# Minibinder design against an Oenococcus amidotransferase-related protein

The target is the aspartyl/glutamyl-tRNA amidotransferase subunit B-related protein from Oenococcus, or possibly one domain of it.

Target sequence: MSLTSDIQAAIIKAMKAQDKEKLSVLRMLKASISNKQIELGHELSDEEVVAVLASEVKSRRDSINDFKKGKRNDLVTMTEKEIEVLKTYLPEPLSEEQVSKMIDQAISNVNASGLRDMGKVMGQLSSRTKGRFDGSKLASLVKDKLGA

Starting minibinder sequence: MSEEELYRVGEKLDDVEVVRFLFSMGKRREYFRRLEAGESPGEAFVAVYRSMTPQEKRFFLEANLEDMLEVLRR

This is the structural model for those sequences.
């Protein structure tokens, strides 16, 4: 079963349960997927759907910071609930310890010796970490290991 | 649905309700920015709708039309 079909099934389930809040989040996700499909010109793979999910979670986390500054706890609470729905479709996030091991393996696999090899190391990691670990933090950790 | 009807829907929704209608955090941020600049809820709601692509408008209406018609009946 594809992730897209899981999301569509969840929409149907939310409709039957009359769960308006969950339904709203899932419909927004379906719209984001559809817009991405038009942009890319093809149906999304599961990896591409995960990237859309990750982007939607990040966008909501950023907006929570803005809502907190505006003292809009009602919108913070609602947005936190939306994030929890979206996270159920994301693969389990990787710990720093798991990522550190993956970086060590990638360095070994390409015989990396310094920062000039960063592109090779990142190329080994990107598909395995997409949607499971922060990409900028990943790059920072790789730099630290290669620069040491 | 006409823009006059969308204006009336926007005027009747509270902030939490309007968030449920808007597809993306970008559209939600634009809505609240317009309120902060002094636009009415109806003006802001219509302006955000106008900023949507034809595909976004189709999804917006498919997802929300029945609920918006119910809001108009309030």
């Amino acid at each position: 079963m594809s992730l897209t079909s899981d999301i569509q099934a969840a929409i149907i389930k939310a409709m039957k349960a009359q769960d308006k809040e969950k339904l709203s989040v899932l419909r927004m996700l379906k719209a984001s997927i559809s817009n991405k499909q038009i942009e890319l010109g093809h149906e999304l793979s599961d990896e591409e759907v995960v990237a859309v999910l990750a982007s939607e979670v990040k966008s909501r986390r950023d907006s929570i910071n803005d809502f907190k500054k505006g003292k809009r706890n009602d919108l913070v609470t609602m947005t936190e609930k939306e994030i929890e729905v979206l996270k159920t479709y994301l693969p389990e996030p990787l710990s720093e310890e798991q990522v550190s091991k993956m970086i060590d393996q990638a360095i070994s696999n390409v015989n990396a010796s310094g920062l000039r090899d960063m592109g090779k190391v990142m190329g080994q990691l990107s598909s395995r970490t997409k949607g499971r670990f922060d990409g900028s933090k990943l790059a920072s950790l790789v730099k630290d290991k290669l620069g040491a | 649905m006409s823009e006059e009807e969308l204006y009336r829907v926007g005027e009747k929704l509270d902030d939490v309700e309007v968030v449920r209608f808007l597809f993306s955090m970008g559209k939600r941020r634009e809505y609240f920015r317009r309120l902060e600049a002094g636009e009415s809820p109806g003006e802001a709601f219509v302006a955000v709708y106008r900023s949507m692509t034809p595909q976004e408008k189709r999804f917006f209406l498919e997802a929300n039309l029945e609920d918006m018609l119910e809001v108009l009946r309030r």

All structures and outcomes here are computed predictions, untested in the laboratory.

## Binder helices 2 and 3 around target Arg60

Problem: How does the binder replacement Arg28His affect the starting design?

Solution: Predicted affinity is about the same, so the start remains the working design. Arg28, on helix 3, forms a salt bridge with target Glu82 but sits near the positively charged target Arg60. Histidine gives up both interactions and rests against target Phe67 as the binder shifts. The gains and losses may cancel.

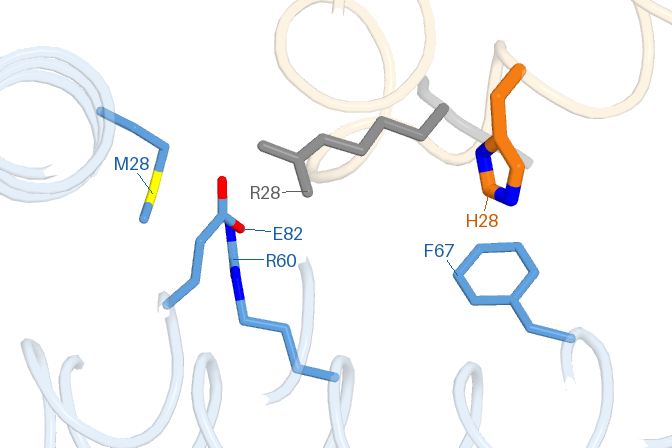
Arg28His, with the old side chain in gray, the new one in orange, and target Met28, Arg60, Phe67 and Glu82 in blue. Throughout, dashed lines are the polar contacts of just the one model drawn; only those that persist from model to model count as bonds in the text.

Problem: What follows from Asp15Gln/Phe23Val, both on helix 2?

Solution: Predicted affinity holds steady, and the mutant is set aside. Gln15 hydrogen-bonds to the target's loop residue Arg72, where aspartate makes a salt bridge. Val23 keeps phenylalanine's contact with target Met28, touches target Ser24 and adds a backbone hydrogen bond with target Arg60, which may compensate for its smaller size.

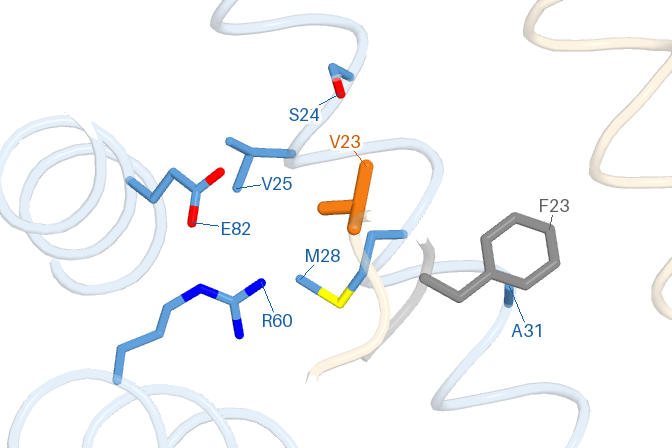
Phe23Val beside target Ser24, Met28 and Arg60.

Problem: How does Arg28Tyr/Asp67Gln compare with the working design?

Solution: Predicted affinity rises, and this mutant becomes the working design. Tyr28 loses the bridge to target Glu82 and the like-charge pairing with Arg60, instead lying against target Phe67 and hydrogen-bonding to Ser63. On helix 5, Gln67 reaches target Ser24 and the backbone of target Lys20, whereas aspartate has no consistent partner. The binder also shifts, bringing its Val16 and Val19 onto target Leu75. A ring with a hydroxyl plausibly suits the mixed surface near position 28, but neither replacement is tested alone.

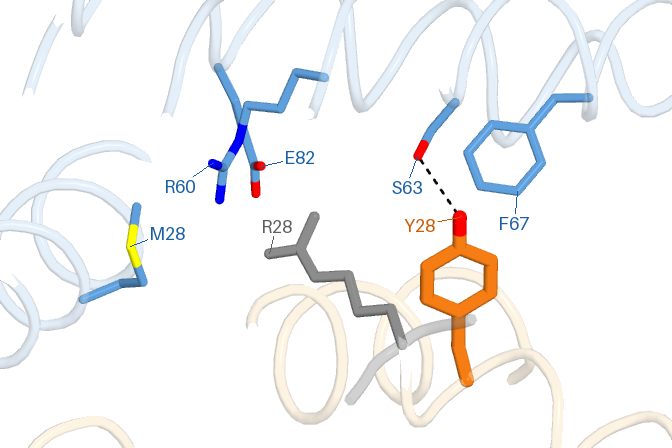
Arg28Tyr among target Arg60, Ser63, Phe67 and Glu82.

## Binder helix 5 together with helices 2 and 3

Problem: What does Arg29Gly/Gln55Asn do?

Solution: Predicted affinity falls, and the mutant is dropped. In the working design, Arg29 on helix 3 forms a salt bridge with target Asp66, and Gln55 on helix 5 grazes target Asn35. Neither new residue holds a contact. Glycine may also loosen helix 3, so the missing bridge need not be the cause.

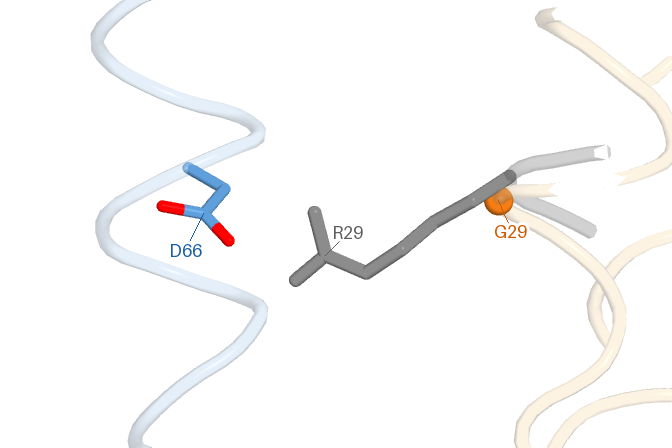
Arg29Gly opposite target Asp66.

Problem: How does the design respond to Val19Phe/Phe59Leu?

Solution: Predicted affinity falls sharply, and the mutant cannot be placed reliably on the target. Binder Val19 nestles among target Phe67, Leu75 and Met78, while binder Phe59 covers target Ala31, Ser32 and Asn35. A ring at position 19 may be too bulky for that hydrophobic patch, though the change at 59 could contribute.

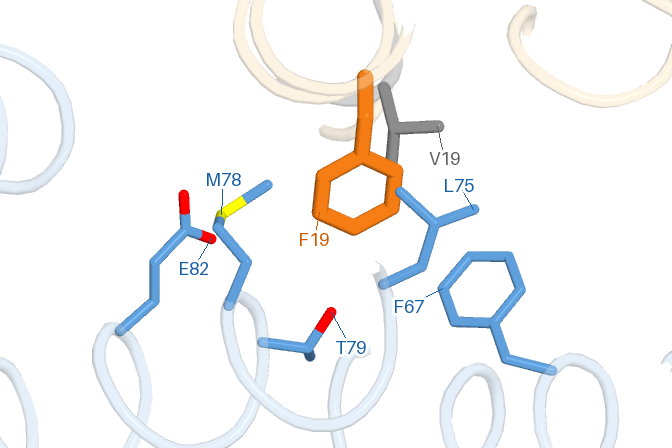
Val19Phe with target Phe67, Leu75 and Met78.

Problem: What is the effect of Glu62Leu/Glu66Thr on helix 5?

Solution: Predicted affinity hardly moves, and the working design keeps both glutamates. Leu62 still touches target Ala31 but loses the hydrogen bond to target Ser34. Thr66 stays against target Arg27 without the salt bridge. These polar links appear to add little, perhaps because water competes for them.

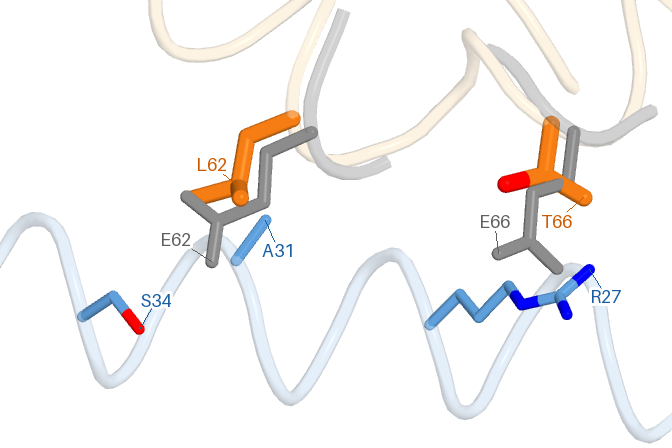
Glu62Leu/Glu66Thr along target Arg27, Ala31 and Ser34.

Problem: Where does Val19Leu/Phe59Tyr leave predicted affinity?

Solution: It falls, so neither replacement is kept. Leu19 meets the same target residues as valine, and Tyr59 the same as phenylalanine. Nearby, however, binder Val16 loses target Leu75 and binder Phe23 loses target Ser59. The longer leucine may nudge helix 2 out of place, although the tyrosine's share is unknown.

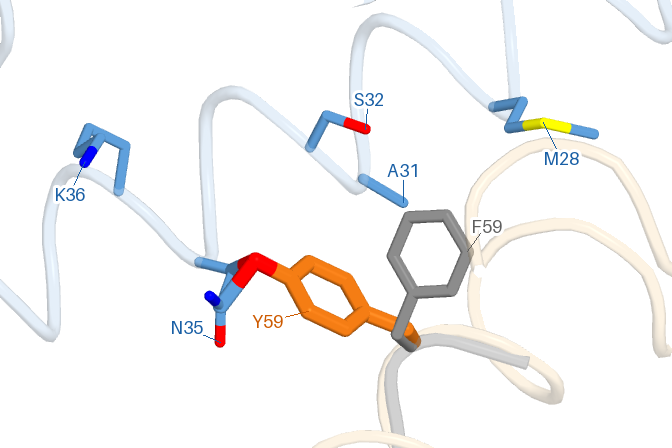
Phe59Tyr over target Ala31, Ser32 and Asn35.

Problem: What happens with Arg20Asp/Phe59Ile?

Solution: The mutant's predicted affinity falls. Binder Arg20, on helix 2, bridges target Glu21 and Glu82. Aspartate hydrogen-bonds to target Ser24 but forfeits both bridges and brings a negative charge near Glu82. Ile59 keeps target Ala31 and Asn35 while losing Ser32. Repulsion and thinner packing are both plausible causes.

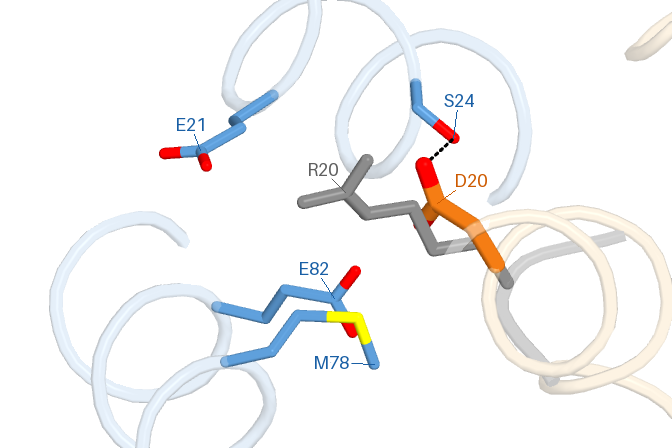
Arg20Asp near target Glu21, Ser24, Met78 and Glu82.

Problem: How does Arg20Lys/Glu62His fare?

Solution: Predicted affinity is essentially unchanged, and the working design stands. The lysine retains the bridge to target Glu21 and the contact with target Met78, though not the bridge to Glu82. His62 stays on target Ala31 without bonding to Ser34. Either positive side chain seems acceptable at binder position 20.

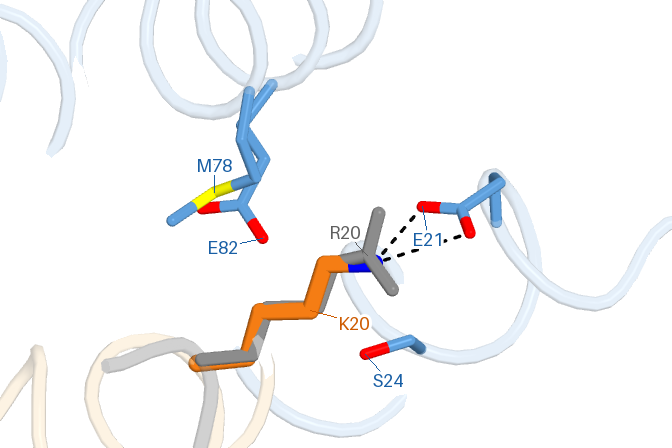
Arg20Lys facing target Glu21, Met78 and Glu82.

Problem: What results from Arg29Pro/Gln67Asp?

Solution: Predicted affinity rises greatly, making this the working design. The restored Asp67 trades glutamine's bond to the target Lys20 backbone for a salt bridge with target Arg27 and a hydrogen bond to target Ser24. Pro29 gives up the bridge to target Asp66 and has no lasting contact. Elsewhere, binder Ser24 gains a hydrogen bond to target Glu56, while binder Arg20 loses its bridge to target Glu21. Aspartate's charge suits its neighbor, and proline may shape the beginning of helix 3, but their contributions cannot be separated.

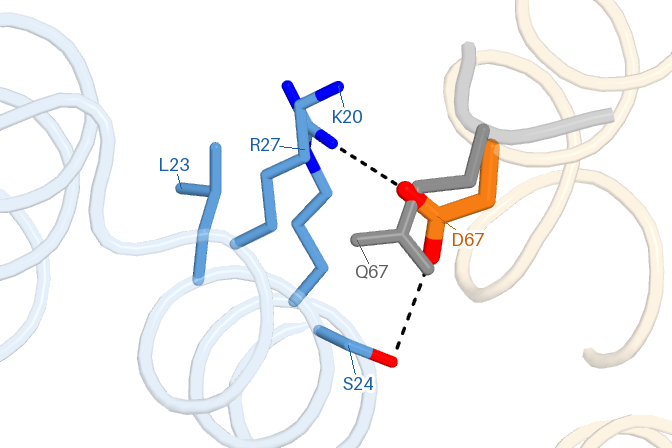
Gln67Asp beside target Lys20, Ser24 and Arg27.

## The surface around target Phe67 and the helix 5 contacts

Problem: What does Phe23Asp/Gln55Tyr do to this working design?

Solution: Predicted affinity falls steeply, with no dependable bound arrangement. Binder Phe23 lies across target Ser59, Arg60, Ser63 and Phe67, and burying a charged aspartate there would probably be costly. Tyrosine also adds bulk where Gln55 only brushes target Asn35, so the cause is uncertain.

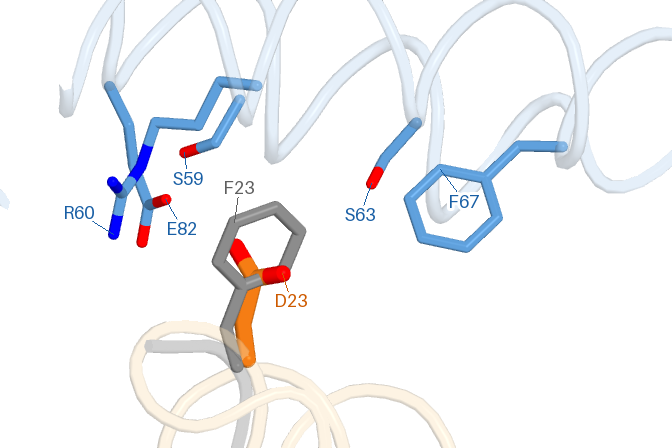
Phe23Asp, overlaid on the earlier design's pose, with target Ser59, Arg60, Ser63 and Phe67.

Problem: What is the effect of Val19Leu alone?

Solution: There is a large fall in predicted affinity, and valine stays. Leucine keeps valine's contacts with target Leu75 and Met78 and adds Phe67. Other contacts appear too, while binder Asp67 loses its hydrogen bond to target Ser24. The contacts do not readily explain so large a fall. Since every mutant that enlarges position 19 does worse, the patch seems to favor valine's compact shape.

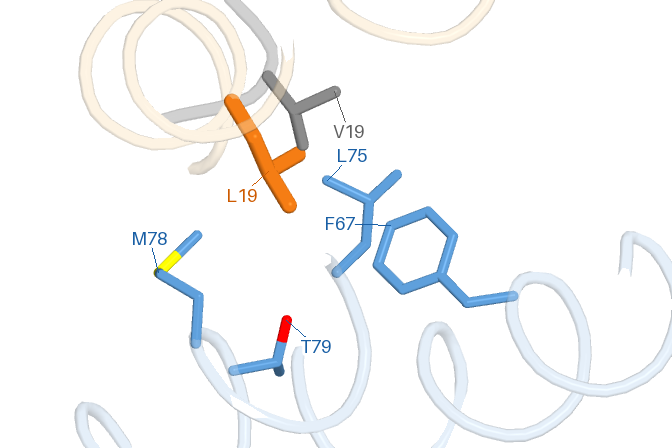
Val19Leu against target Phe67, Leu75, Met78 and Thr79.

Problem: How does Tyr28Leu/Asp67Gln compare?

Solution: Predicted affinity falls a long way, and the binder's position becomes uncertain. The mutant removes both the ring that meets target Phe67 and the charge that pairs with target Arg27. An earlier working design accommodates Gln67, which casts suspicion on leucine, but that design lacks Pro29, so the comparison is imperfect.

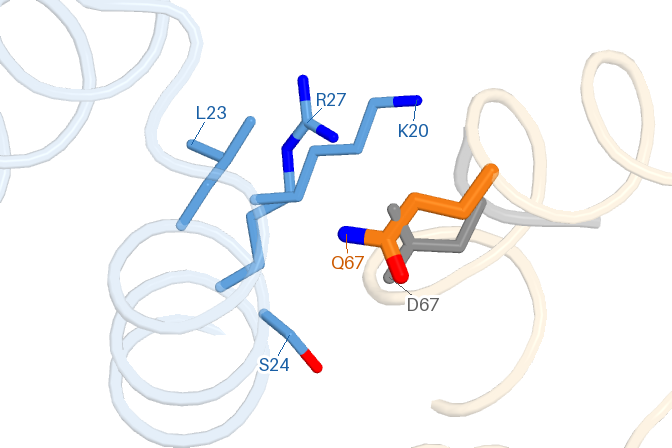
Asp67Gln near target Lys20, Ser24 and Arg27.

Problem: What follows from Phe23Pro/Phe59Tyr?

Solution: Predicted affinity falls heavily, and no trustworthy complex emerges. Proline removes the ring lying on target Arg60 and Phe67 and, lacking a backbone NH, may distort helix 2. Tyr59 adds a hydroxyl where phenylalanine covers target Ala31, Ser32 and Asn35. Either change could contribute.

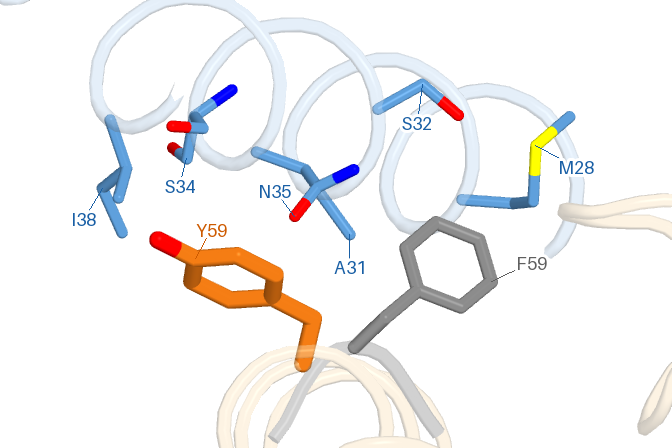
Phe59Tyr with target Ala31, Ser32, Ser34 and Asn35.

Problem: How does the design respond to Val16Phe/Ser24Asn on helix 2?

Solution: Its predicted affinity falls. Phe16 keeps valine's contacts with target Leu75 and Met78 but loses Asp74, and binder Val19 parts from target Met78. Asn24 preserves serine's hydrogen bond to target Glu56, adds one to target Arg60 and touches target Met28. Crowding by the new ring may outweigh those additions, though neither replacement is isolated.

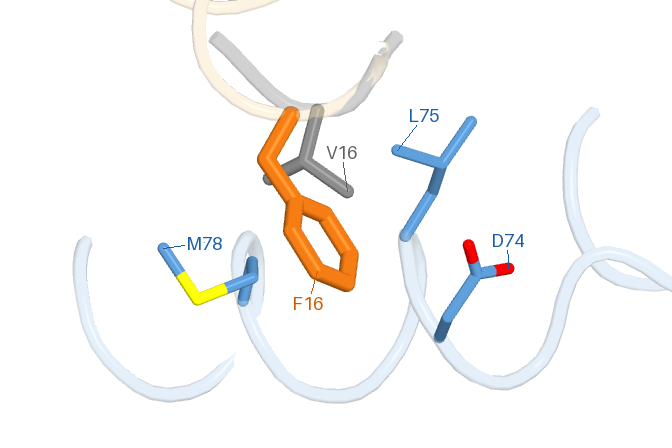
Val16Phe beside target Asp74, Leu75 and Met78.

Problem: What happens with Phe23Val/Glu66Asp?

Solution: Predicted affinity falls markedly. Of phenylalanine's target partners, Val23 retains only Arg60. Asp66 adds a salt bridge to the existing contact with target Arg27, while binder Asp67 loses its bond to target Ser24. Val23 is tolerated alongside Asp15Gln in the starting design, so the fall may reflect its changed surroundings, the shorter acid at 66, or both.

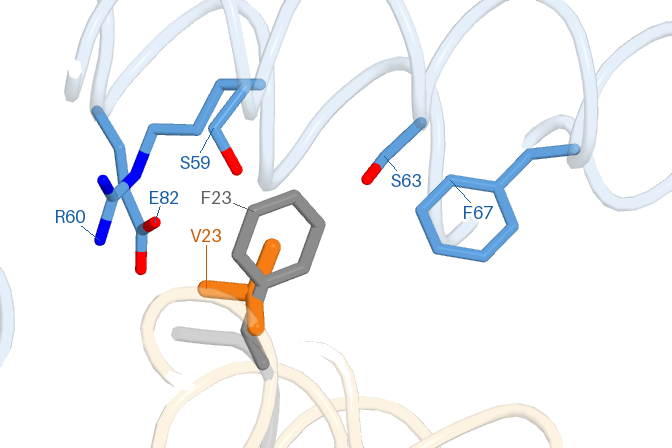
Phe23Val among target Ser59, Arg60, Ser63 and Phe67.

Problem: What does Phe23Leu do by itself?

Solution: Predicted affinity rises, and Leu23 joins the working design. Like valine, leucine keeps only the contact with target Arg60. Around it, binder Val19 regains target Phe67, and binder Ser24 now touches target Met28 and hydrogen-bonds to target Arg60. A medium-sized, flexible hydrophobic side chain may fill the space while letting its neighbors settle closer.

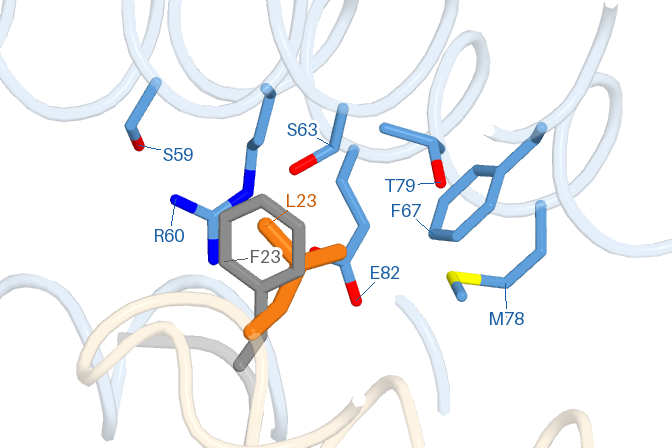
Phe23Leu with target Ser59, Arg60, Ser63 and Phe67.

## Contacts near target Leu75, Asn35 and Glu56

Problem: How does Phe32Ile/Arg58Met fare?

Solution: Predicted affinity falls sharply, leaving the binding geometry in doubt. Phe32, on helix 3, rests on target Leu75, whereas Arg58, on helix 5, only skims target Asn35 and Ile38. Losing the ring may weaken the hydrophobic patch or the binder's own fold, but an effect of methionine cannot be excluded.

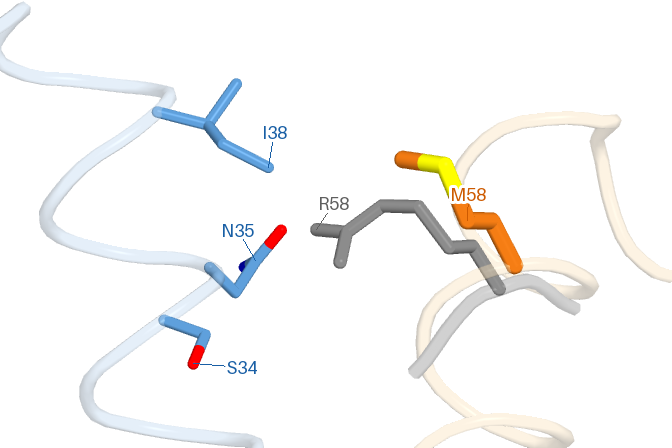
Arg58Met near target Ser34, Asn35 and Ile38.

Problem: What is the result of Ser24Gly in the binder?

Solution: Predicted affinity falls, so serine is retained. Serine touches target Met28 and hydrogen-bonds to target Glu56 and Arg60, while glycine makes only faint contact with the latter two. Binder Leu23 gains target Phe67, apparently too little to offset the lost bonds and a more flexible backbone.

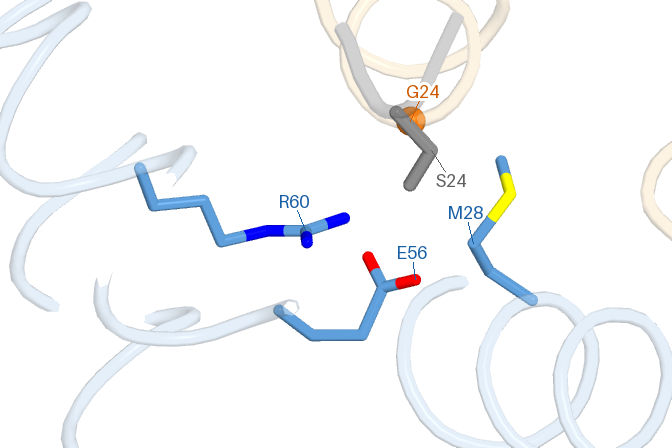
Ser24Gly facing target Met28, Glu56 and Arg60.

## The whole interface

The best design overall carries Phe23Leu/Arg28Tyr/Arg29Pro, with position 67 back at its original aspartate. Its predicted affinity is far above the start's, and its interface is modelled with confidence.

Final sequence: MSEEELYRVGEKLDDVEVVRFLLSMGKYPEYFRRLEAGESPGEAFVAVYRSMTPQEKRFFLEANLEDMLEVLRR

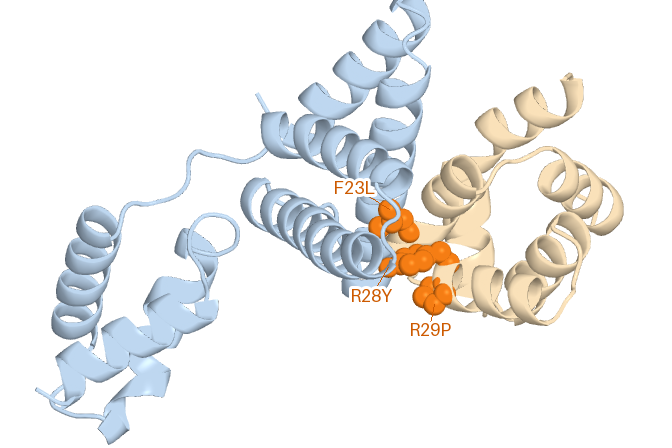
The final complex, with the target in pale blue, the binder in pale orange and the side chains of Phe23Leu/Arg28Tyr/Arg29Pro as orange spheres.

The predictions favor a binder that covers target Phe67, Leu75 and Met78 with closely fitted side chains: compact valines at 16 and 19, tyrosine at 28 and phenylalanine at 32. Beside target Arg60, they favor leucine at 23 and a small hydrogen-bonding serine at 24, which also reaches target Glu56. Single replacements support the choices at 19, 23 and 24. The other preferences, including proline at 29, rest on paired changes.

On helix 5, the favored residues are phenylalanine at 59, over target Ala31 and Ser32, and aspartate at 67, beside target Ser24 and Arg27. Binder position 20 suits a positive side chain facing the target's glutamates, while positions 15 and 62 appear more permissive.

The predictions argue against extra bulk at binder position 19 and glycine at 24. Less directly, they disfavor a ring at 16, an acid at 20, and aspartate or proline at 23. Across this interface they favor side chains of fitting size and charge over those that simply touch more of the target.